# Designing an antibody Fv against an HMA domain-containing protein

Target, an HMA domain-containing protein from Pseudobdellovibrionaceae: MKSVLIALTIFSSAAFAETTTFTVEGMHCSGCKHMISEKVCKNEKLTADIESCNVSITNMKKQTGKVVLVSKKDKKIDLAEAKKSISAAGEEYKVTKEETK

Starting Fv, numbered sequentially along each chain: VH: DVQLQESGPSLVKPSQTLSLTCSVTGDFDPLSFWSWIRKFPGNRLEYMGYVDHEGDTLYNPSLKSRISITRDTSKNQYYLDLNSVTTEDTATYYCANLEEFYWGQGTLVTVSA VL: DIVLTQSPATLSVTPGNSVSLSCRASQSLHDLLHWYQQKSHESPRLLIKYASTLESGIPSRFRGRGRGTRFRLSINSVETEDFGMYFCQQDMSPIITFGGGTKLEIK

A model of the two together, with the target as the first chain:
């Protein structure tokens, strides 16, 4: 058996910032960015762990947008609380996809 | 750091098409919406519509059959065409990004025989 | 369409006095209501965004308040440069609408 010293870079996912993208439906107006941003990006249960918070409308006719959260180094964002905050911004806002990288 | 400048004729005859250009300088959010607004002589503001980053448009229903908003993203230019104008289309026309609250200087268009 | 009703249509004031302008919406806007000043031959100037957030560079004598359907713009100790038109604007709906305006003029 050949000993290949693969430098297994230690997976320090704890040393990395994570990026989570929520796809949100119901973003029917230009003010929707503000409505969601106020509930998510200023939520005190989340802000301690967030390096950046971006809300965008990706297609207004289809009423779709995104919430992109980048964690602080070595922090994990409470994704359940983030989704709860998106829904709290308005009954029309529904998270339809969640991807963490 | 973003500037908008309207250009086009200041006088248009009734039944003609009013055509205006919005030139945008500076570098801002590629997902931006570019709107046209007009102000009538009585200080009434009317939202006319937008074109978005995918080329999709929304028009005020009061103008639907007469209005076209188009773009040339290679030039950062956004165009308003308003067909079949009457003297009641006399107004100051603005382009704007109402997400970030940027307004152009406005251009007065008079419709007169 | 969301209708914005501004009152009064005209407001006459002596410089140094304070005023309050009203904007009422036909449906709830939450805080998606913005205030502009427009002087003759100028573009609209943003004063207040999202009902109460003072725009950078706007004097602190301007104050916005309200939520839902009733909004007010206050100007403490009006200065001569403050005379002109004031508009409210909503972006709650895809079709943006403006109020009919309040003209602030010297008494």
């Amino acid at each position: 058996m050949k000993s290949v010293l693969i430098a297994l870079t230690i997976f320090s996912s704890a040393a990395f910032a994570e990026t989570t993208t929520f796809t949100v439906e119901g973003m029917h107006c230009s003010g929707c960015k503000h409505m969601i941003s106020e509930k998510v990006c200023k939520n005190e249960k989340l802000t301690a762990d967030i390096e950046s918070c971006n809300v965008s409308i990706t297609n207004m006719k289809k009423q779709t947008g995104k919430v992109v959260l980048v964690s602080k180094k070595d922090k994990k964002i409470d994704l359940a609380e983030a989704k709860k905050s998106i829904s709290a911004a308005g009954e029309e806002y529904k998270v339809t996809k969640e991807e963490t990288k | 750091d973003v500037q908008l400048q309207e250009s086009g004729p200041s006088l248009v005859k009734p039944s003609q098409t009013l055509s205006l250009t919005c030139s945008v300088t500076g570098d801002f959010d590629p997902l931006s919406f570019w709107s046209w607004i007009r102000k009538f002589p009585g200080n009434r503001l009317e939202y006319m519509g937008y074109v978005d980053h995918e080329g999709d448009t929304l028009y005020n229903p009061s103008l639907k059959s007469r209005i076209s908003i188009t773009r040339d993203t290679s030039k950062n230019q956004y165009y308003l065409d308003l067909n079949s104008v009457t003297t009641e289309d006399t107004a100051t026309y603005y382009c704007a990004n109402l997400e970030e609250f940027y307004w152009g200087q406005g251009t007065l268009v008079t419709v007169s025989a | 369409d969301i209708v914005l009703t501004q009152s009064p249509a005209t407001l006459s004031v002596t410089p140094g006095n304070s005023v309050s302008l009203s904007c009422r919406a036909s449906q709830s806007l939450h805080d998606l209501l913005h205030w502009y000043q427009q002087k003759s031959h100028e573009s609209p100037r943003l004063l207040i965004k999202y009902a109460s957030t003072l725009e950078s560079g706007i004097p602190s004598r301007f104050r916005g308040r309200g939520r839902g359907t009733r909004f007010r713009l206050s100007i403490n100790s009006v200065e001569t440069e403050d005379f002109g038109m004031y508009f409210c604007q909503q972006d709650m709906s895809p079709i943006i609408t403006f109020g009919g305006g309040t003209k602030l003029e010297i008494k």

All structures and binding changes here are computed predictions, not measurements.

## Design 1

Q: Is VL L32R+I96K predicted to leave binding intact?

A: No, it impairs predicted binding, so the start is kept. In CDR-L1, Leu32 lies against the target's helical Gly31, His34 and Met35. Arg32 trades the last two for target Cys29 and a hydrogen bond to Tyr93, probably a poor exchange for nonpolar packing. VL Lys96, like the isoleucine before it, only grazes the target.

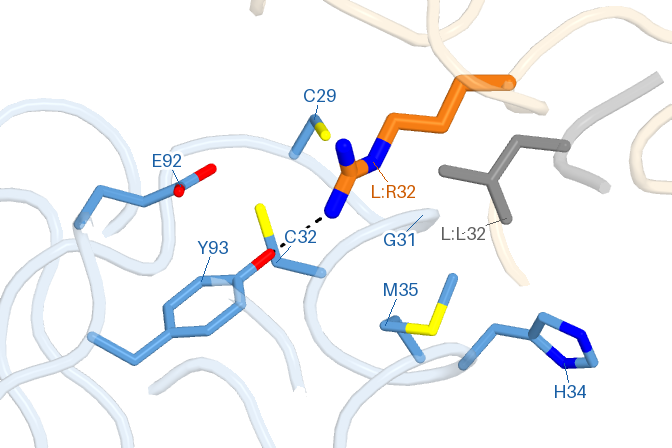
VL L32R near target Gly31, His34, Met35 and Tyr93, with the old side chain gray, the new orange and the target blue. These views use one predicted model apiece and draw its polar contacts as dashes; the text goes by what most predictions agree on, which may be fewer bonds.

## Design 2

Q: Is it true that VH F33Y+VL M92R outperforms the start in predicted binding?

A: True, and both mutations carry forward. In CDR-H1, Tyr33 keeps phenylalanine's packing on target Met60, leaves Ile57 and hydrogen-bonds to Ser30. In CDR-L3, Arg92 swaps a backbone hydrogen bond to target His28 for packing on Met35 and a salt bridge with Glu92. Either new polar pairing could explain the gain.

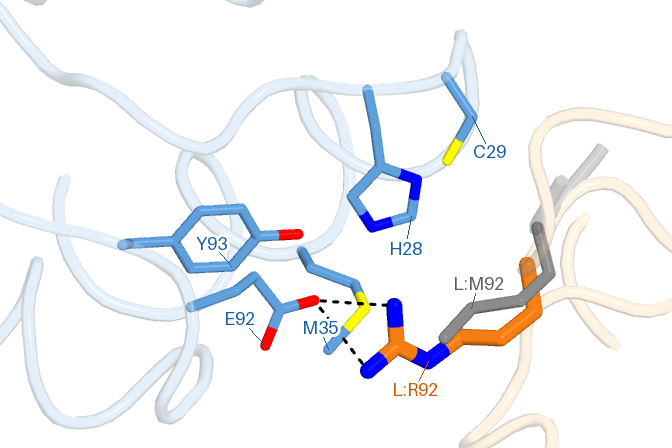
VL M92R near target His28, Met35 and Glu92.

## Design 3

Q: Is VH E99Y+VL L32A expected to increase affinity?

A: No, a large decrease is expected against Design 2. In CDR-H3, Tyr99 rests on target Lys33, where glutamate formed a salt bridge. VL Ala32 only brushes target Gly31 and seems too short to reach His34 and Met35. Both losses may contribute.

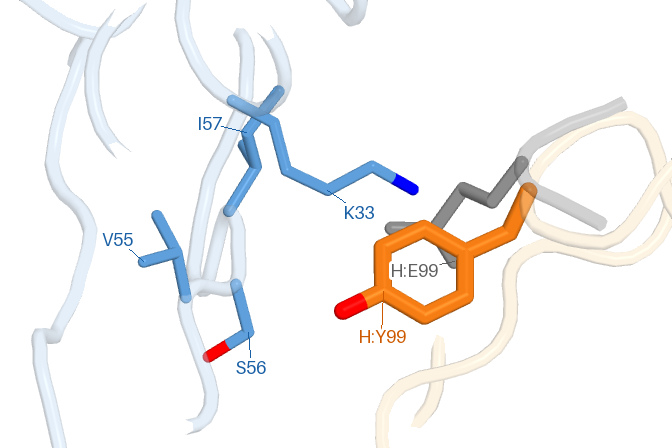
VH E99Y near target Lys33 and Ile57, with the old binder laid onto the new pose.

## Design 4

Q: Is the predicted effect of VH Y33F+E99L enhancing, neutral or detrimental?

A: Neutral, so Design 2 stays. Phe33 still packs on target Ser30 and Met60, without the hydrogen bonds. Leu99 gives up the salt bridge to target Lys33 and settles against Ser30. That bridge therefore looks dispensable, perhaps because packing can replace it.

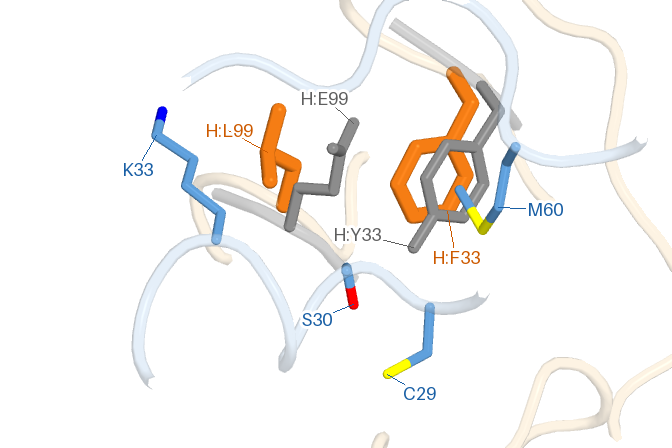
VH Y33F+E99L near target Ser30, Lys33 and Met60.

## Design 5

Q: Is VH E99M+VL D91S worth pursuing for binding?

A: Yes, it is predicted to bind better and becomes the best design so far. Met99 exchanges the bridge to target Lys33 for packing on Ser30. VL Ser91 loses aspartate's hydrogen bond to that serine but keeps the backbone bond to target Gly31. VH Asp56 and Thr57 gain hydrogen bonds to target Asn59 and Lys61. Removing two acids may make this region cheaper to bury.

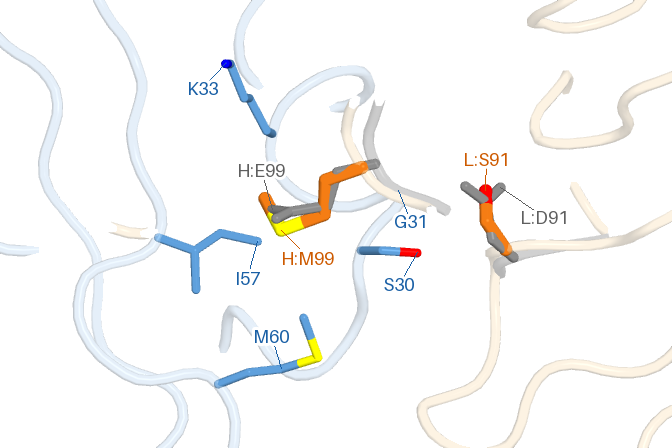
VH E99M+VL D91S near target Ser30, Gly31 and Lys33.

## Design 6

Q: Does VH L31Y+VL H30Y leave modelled binding intact?

A: Yes, essentially untouched, and neither mutation is kept. VH Leu31 skims target Ser56 and Ile57, whereas the larger tyrosine lies on Ser56 and Thr58 of that strand. VL Tyr30 covers target Met35 as histidine did. The added packing brings no net gain here.

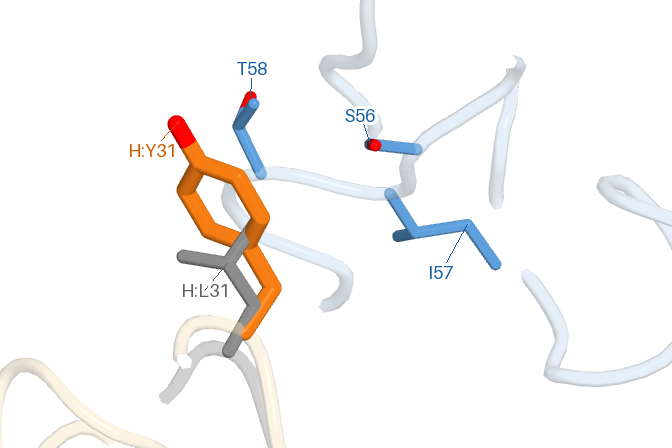
VH L31Y near target Ser56, Ile57 and Thr58.

## Design 7

Q: Does VH Y33R+VL S91N outperform the best design so far in predicted binding?

A: No, it falls far short and is dropped. In Design 5, VH Tyr33 packs on target Met60 and hydrogen-bonds to its backbone, while VL Ser91 bonds to target Gly31. The mutant cannot be placed reliably, so its contacts are unknown. A charge may be a poor substitute for the ring.

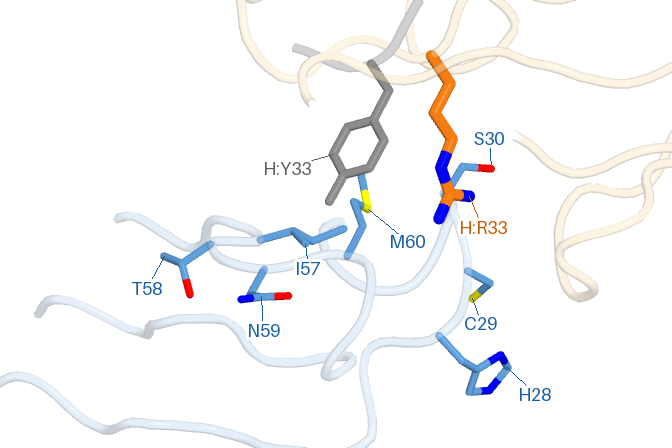
VH Y33R near target Ser30, Ile57 and Met60.

## Design 8

Q: Is VH Y33F+VL R92N expected to raise affinity?

A: No, little change is expected, and Design 5 stays. Phe33 loses the hydrogen bond to target Met60 but packs on it and Ile57. VL Asn92 abandons the bridge to target Glu92 and just brushes His28 and Cys29. The ring at VH 33 seems to matter more than either polar link.

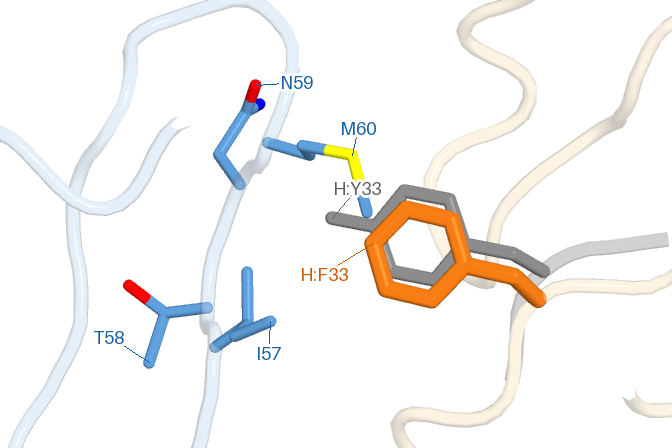
VH Y33F near target Ile57 and Met60.

## Design 9

Q: How does VH Y33D+VL R92H affect predicted affinity?

A: It is strongly detrimental and is discarded. The mutations remove the ring on target Met60 and the arginine paired with target Glu92, and no dependable pose emerges. Since Design 8 tolerates losing that arginine, a small acid at VH 33 is the likelier cause, though histidine may contribute.

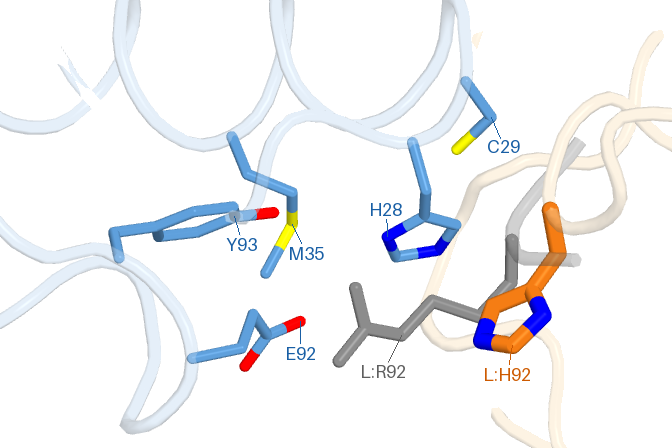
VL R92H near target His28, Met35 and Glu92.

## Design 10

Q: Is VH Y50F+T57D worth pursuing?

A: Not for predicted binding, which matches Design 5. In CDR-H2, Phe50 packs on target Met60 as tyrosine did. Asp57 retains threonine's backbone hydrogen bond to target Lys61 and adds a salt bridge. Water may compete for this loop lysine, limiting the benefit.

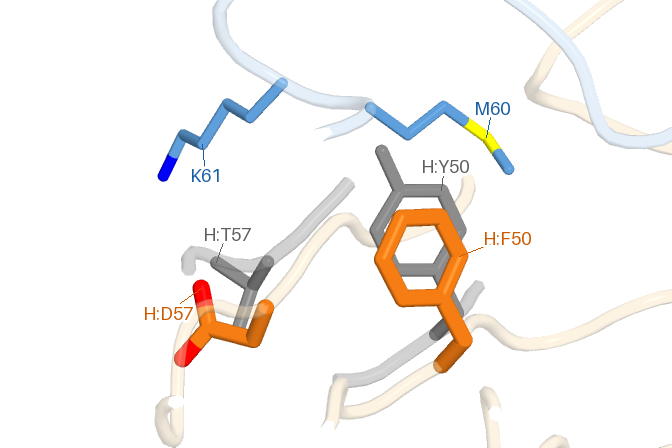
VH Y50F+T57D near target Met60 and Lys61.

## Design 11

Q: Is VH P30V+L31Y predicted to preserve binding?

A: Yes, and to improve it, so both mutations carry forward. Tyr31 replaces leucine's glancing contact with packing on target Ser56, Thr58 and Lys66, and hydrogen-bonds to that lysine. VH Tyr33 and Tyr50 gain bonds to the target's backbone. Neither proline nor valine at VH 30 makes steady contact, but Tyr31 does not reach Lys66 in Design 6, so removing proline may let the loop settle differently.

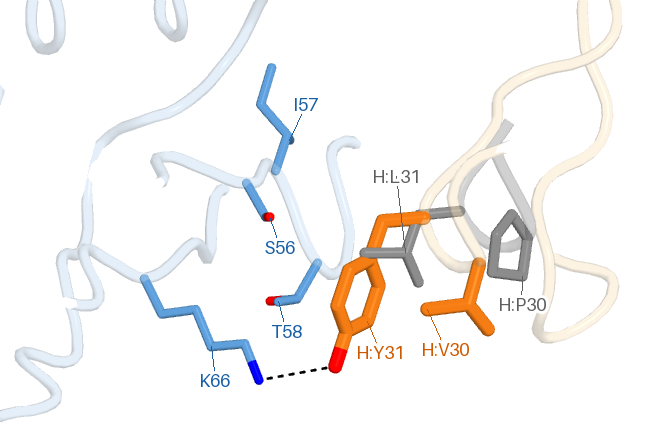
VH P30V+L31Y near target Ser56, Thr58 and Lys66.

## Design 12

Q: Does VL L32E+Y50Q beat the best design so far in modelled binding?

A: No, it does far worse than Design 11, which stays. Glu32 leaves target His34 and Met35 and approaches target Glu92, where like charges probably repel. In CDR-L2, Gln50 still touches target His34, but without an aromatic face. VH also loses hydrogen bonds to target Asn59 and Lys61.

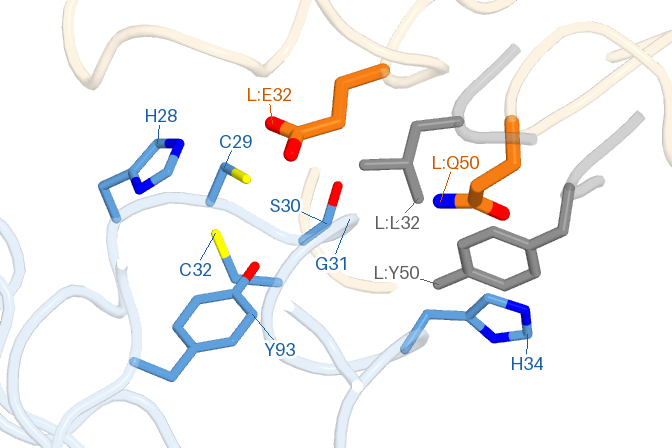
VL L32E+Y50Q near target Cys29, Gly31 and His34.

## Design 13

Q: Is VL L32I+Y50M expected to increase affinity?

A: No, a decrease is expected, so Design 11 stays. Ile32 holds target Gly31 and Met35 but misses His34, while Met50 adds Met35 to the His34 contact tyrosine had. VH again loses bonds to target Asn59 and Lys61, despite gaining others. Both replacements are nonpolar, which suggests that shape matters here too.

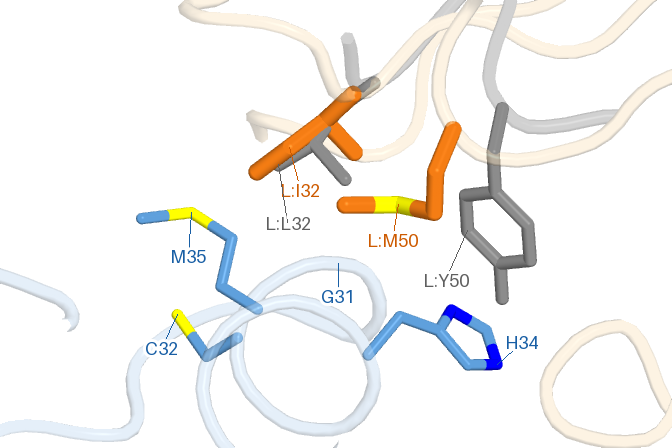
VL L32I+Y50M near target Gly31, His34 and Met35.

## Design 14

Q: Would VH D29L+VL L32D be classed as enhancing, neutral or detrimental for predicted affinity?

A: Strongly detrimental, and it is dropped. VH Asp29 only skims target Ser56, and leucine there makes no lasting contact. Of VL Leu32's partners on the target helix, Asp32 keeps only Gly31. Putting a short, charged side chain in place of that packing is the likelier cause.

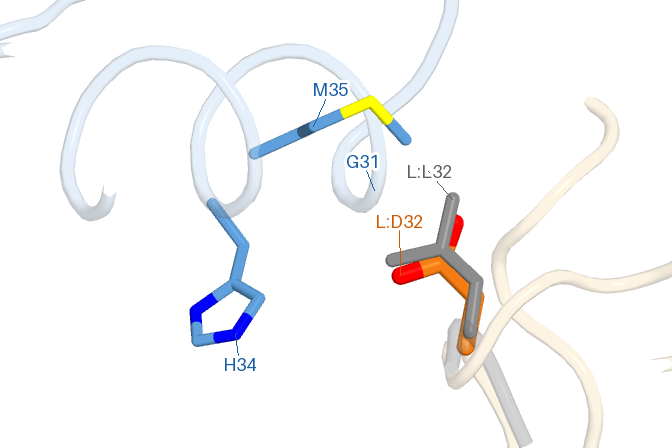
VL L32D near target Gly31, His34 and Met35.

## Design 15

Q: Is VL H30Y+P94S worth pursuing for binding?

A: No, predicted binding is about level with Design 11. Tyr30 takes over histidine's packing on target Met35. In CDR-L3, Ser94 grazes target His28 and Cys29 much as proline did, and also Met60. Exchanging rings and altering a marginal contact apparently changes little.

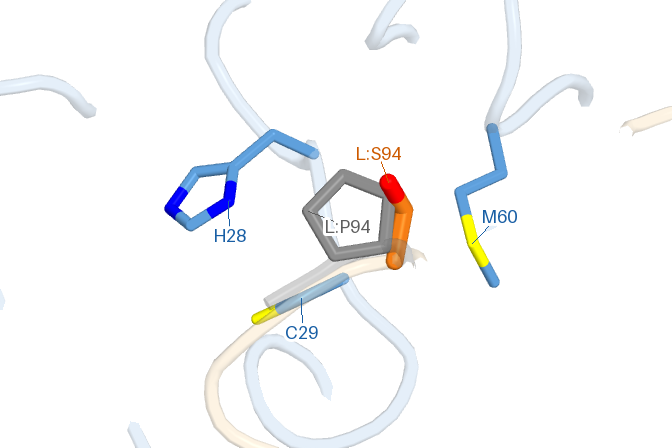
VL P94S near target His28, Cys29 and Met60.

## What this target wants from a binder

The best overall is Design 11, carrying VH P30V+L31Y+F33Y+E99M and VL D91S+M92R. It is predicted to bind far better than the start, with a confidently modelled interface.

Final sequence: VH: DVQLQESGPSLVKPSQTLSLTCSVTGDFDVYSYWSWIRKFPGNRLEYMGYVDHEGDTLYNPSLKSRISITRDTSKNQYYLDLNSVTTEDTATYYCANLMEFYWGQGTLVTVSA VL: DIVLTQSPATLSVTPGNSVSLSCRASQSLHDLLHWYQQKSHESPRLLIKYASTLESGIPSRFRGRGRGTRFRLSINSVETEDFGMYFCQQSRSPIITFGGGTKLEIK

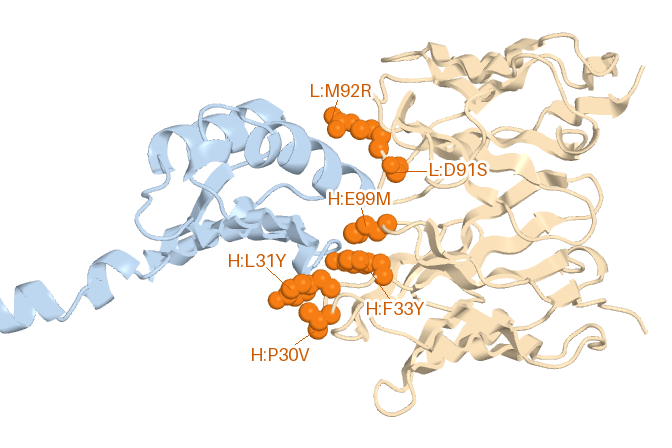
The final complex, target pale blue and binder pale orange, with side chains that differ from the start as orange spheres.

Mutations come in pairs throughout, so individual preferences are inferred. The predictions favor leucine at VL 32, against target Gly31, His34 and Met35, with VL Tyr50 also on His34. They favor aromatic rings at VH 33 and 50 on target Met60, and VH Tyr31, preceded by Val30, reaching target Lys66.

They also favor VH Met99, packing on target Ser30, Lys33 and Ile57, together with VL Ser91, whose backbone bonds to target Gly31. VH Glu100 supplies the salt bridge to target Lys33, and VH Glu54 and Asp56 hydrogen-bond to target Asn59. VL Arg92 pairs with target Glu92 but appears replaceable, and either histidine or tyrosine suits VL 30.

The predictions argue against a charge at VH 33 and against replacing VL Leu32: every substitute tried there, whether charged, small or differently branched, loses contact with target His34 in a design expected to bind worse.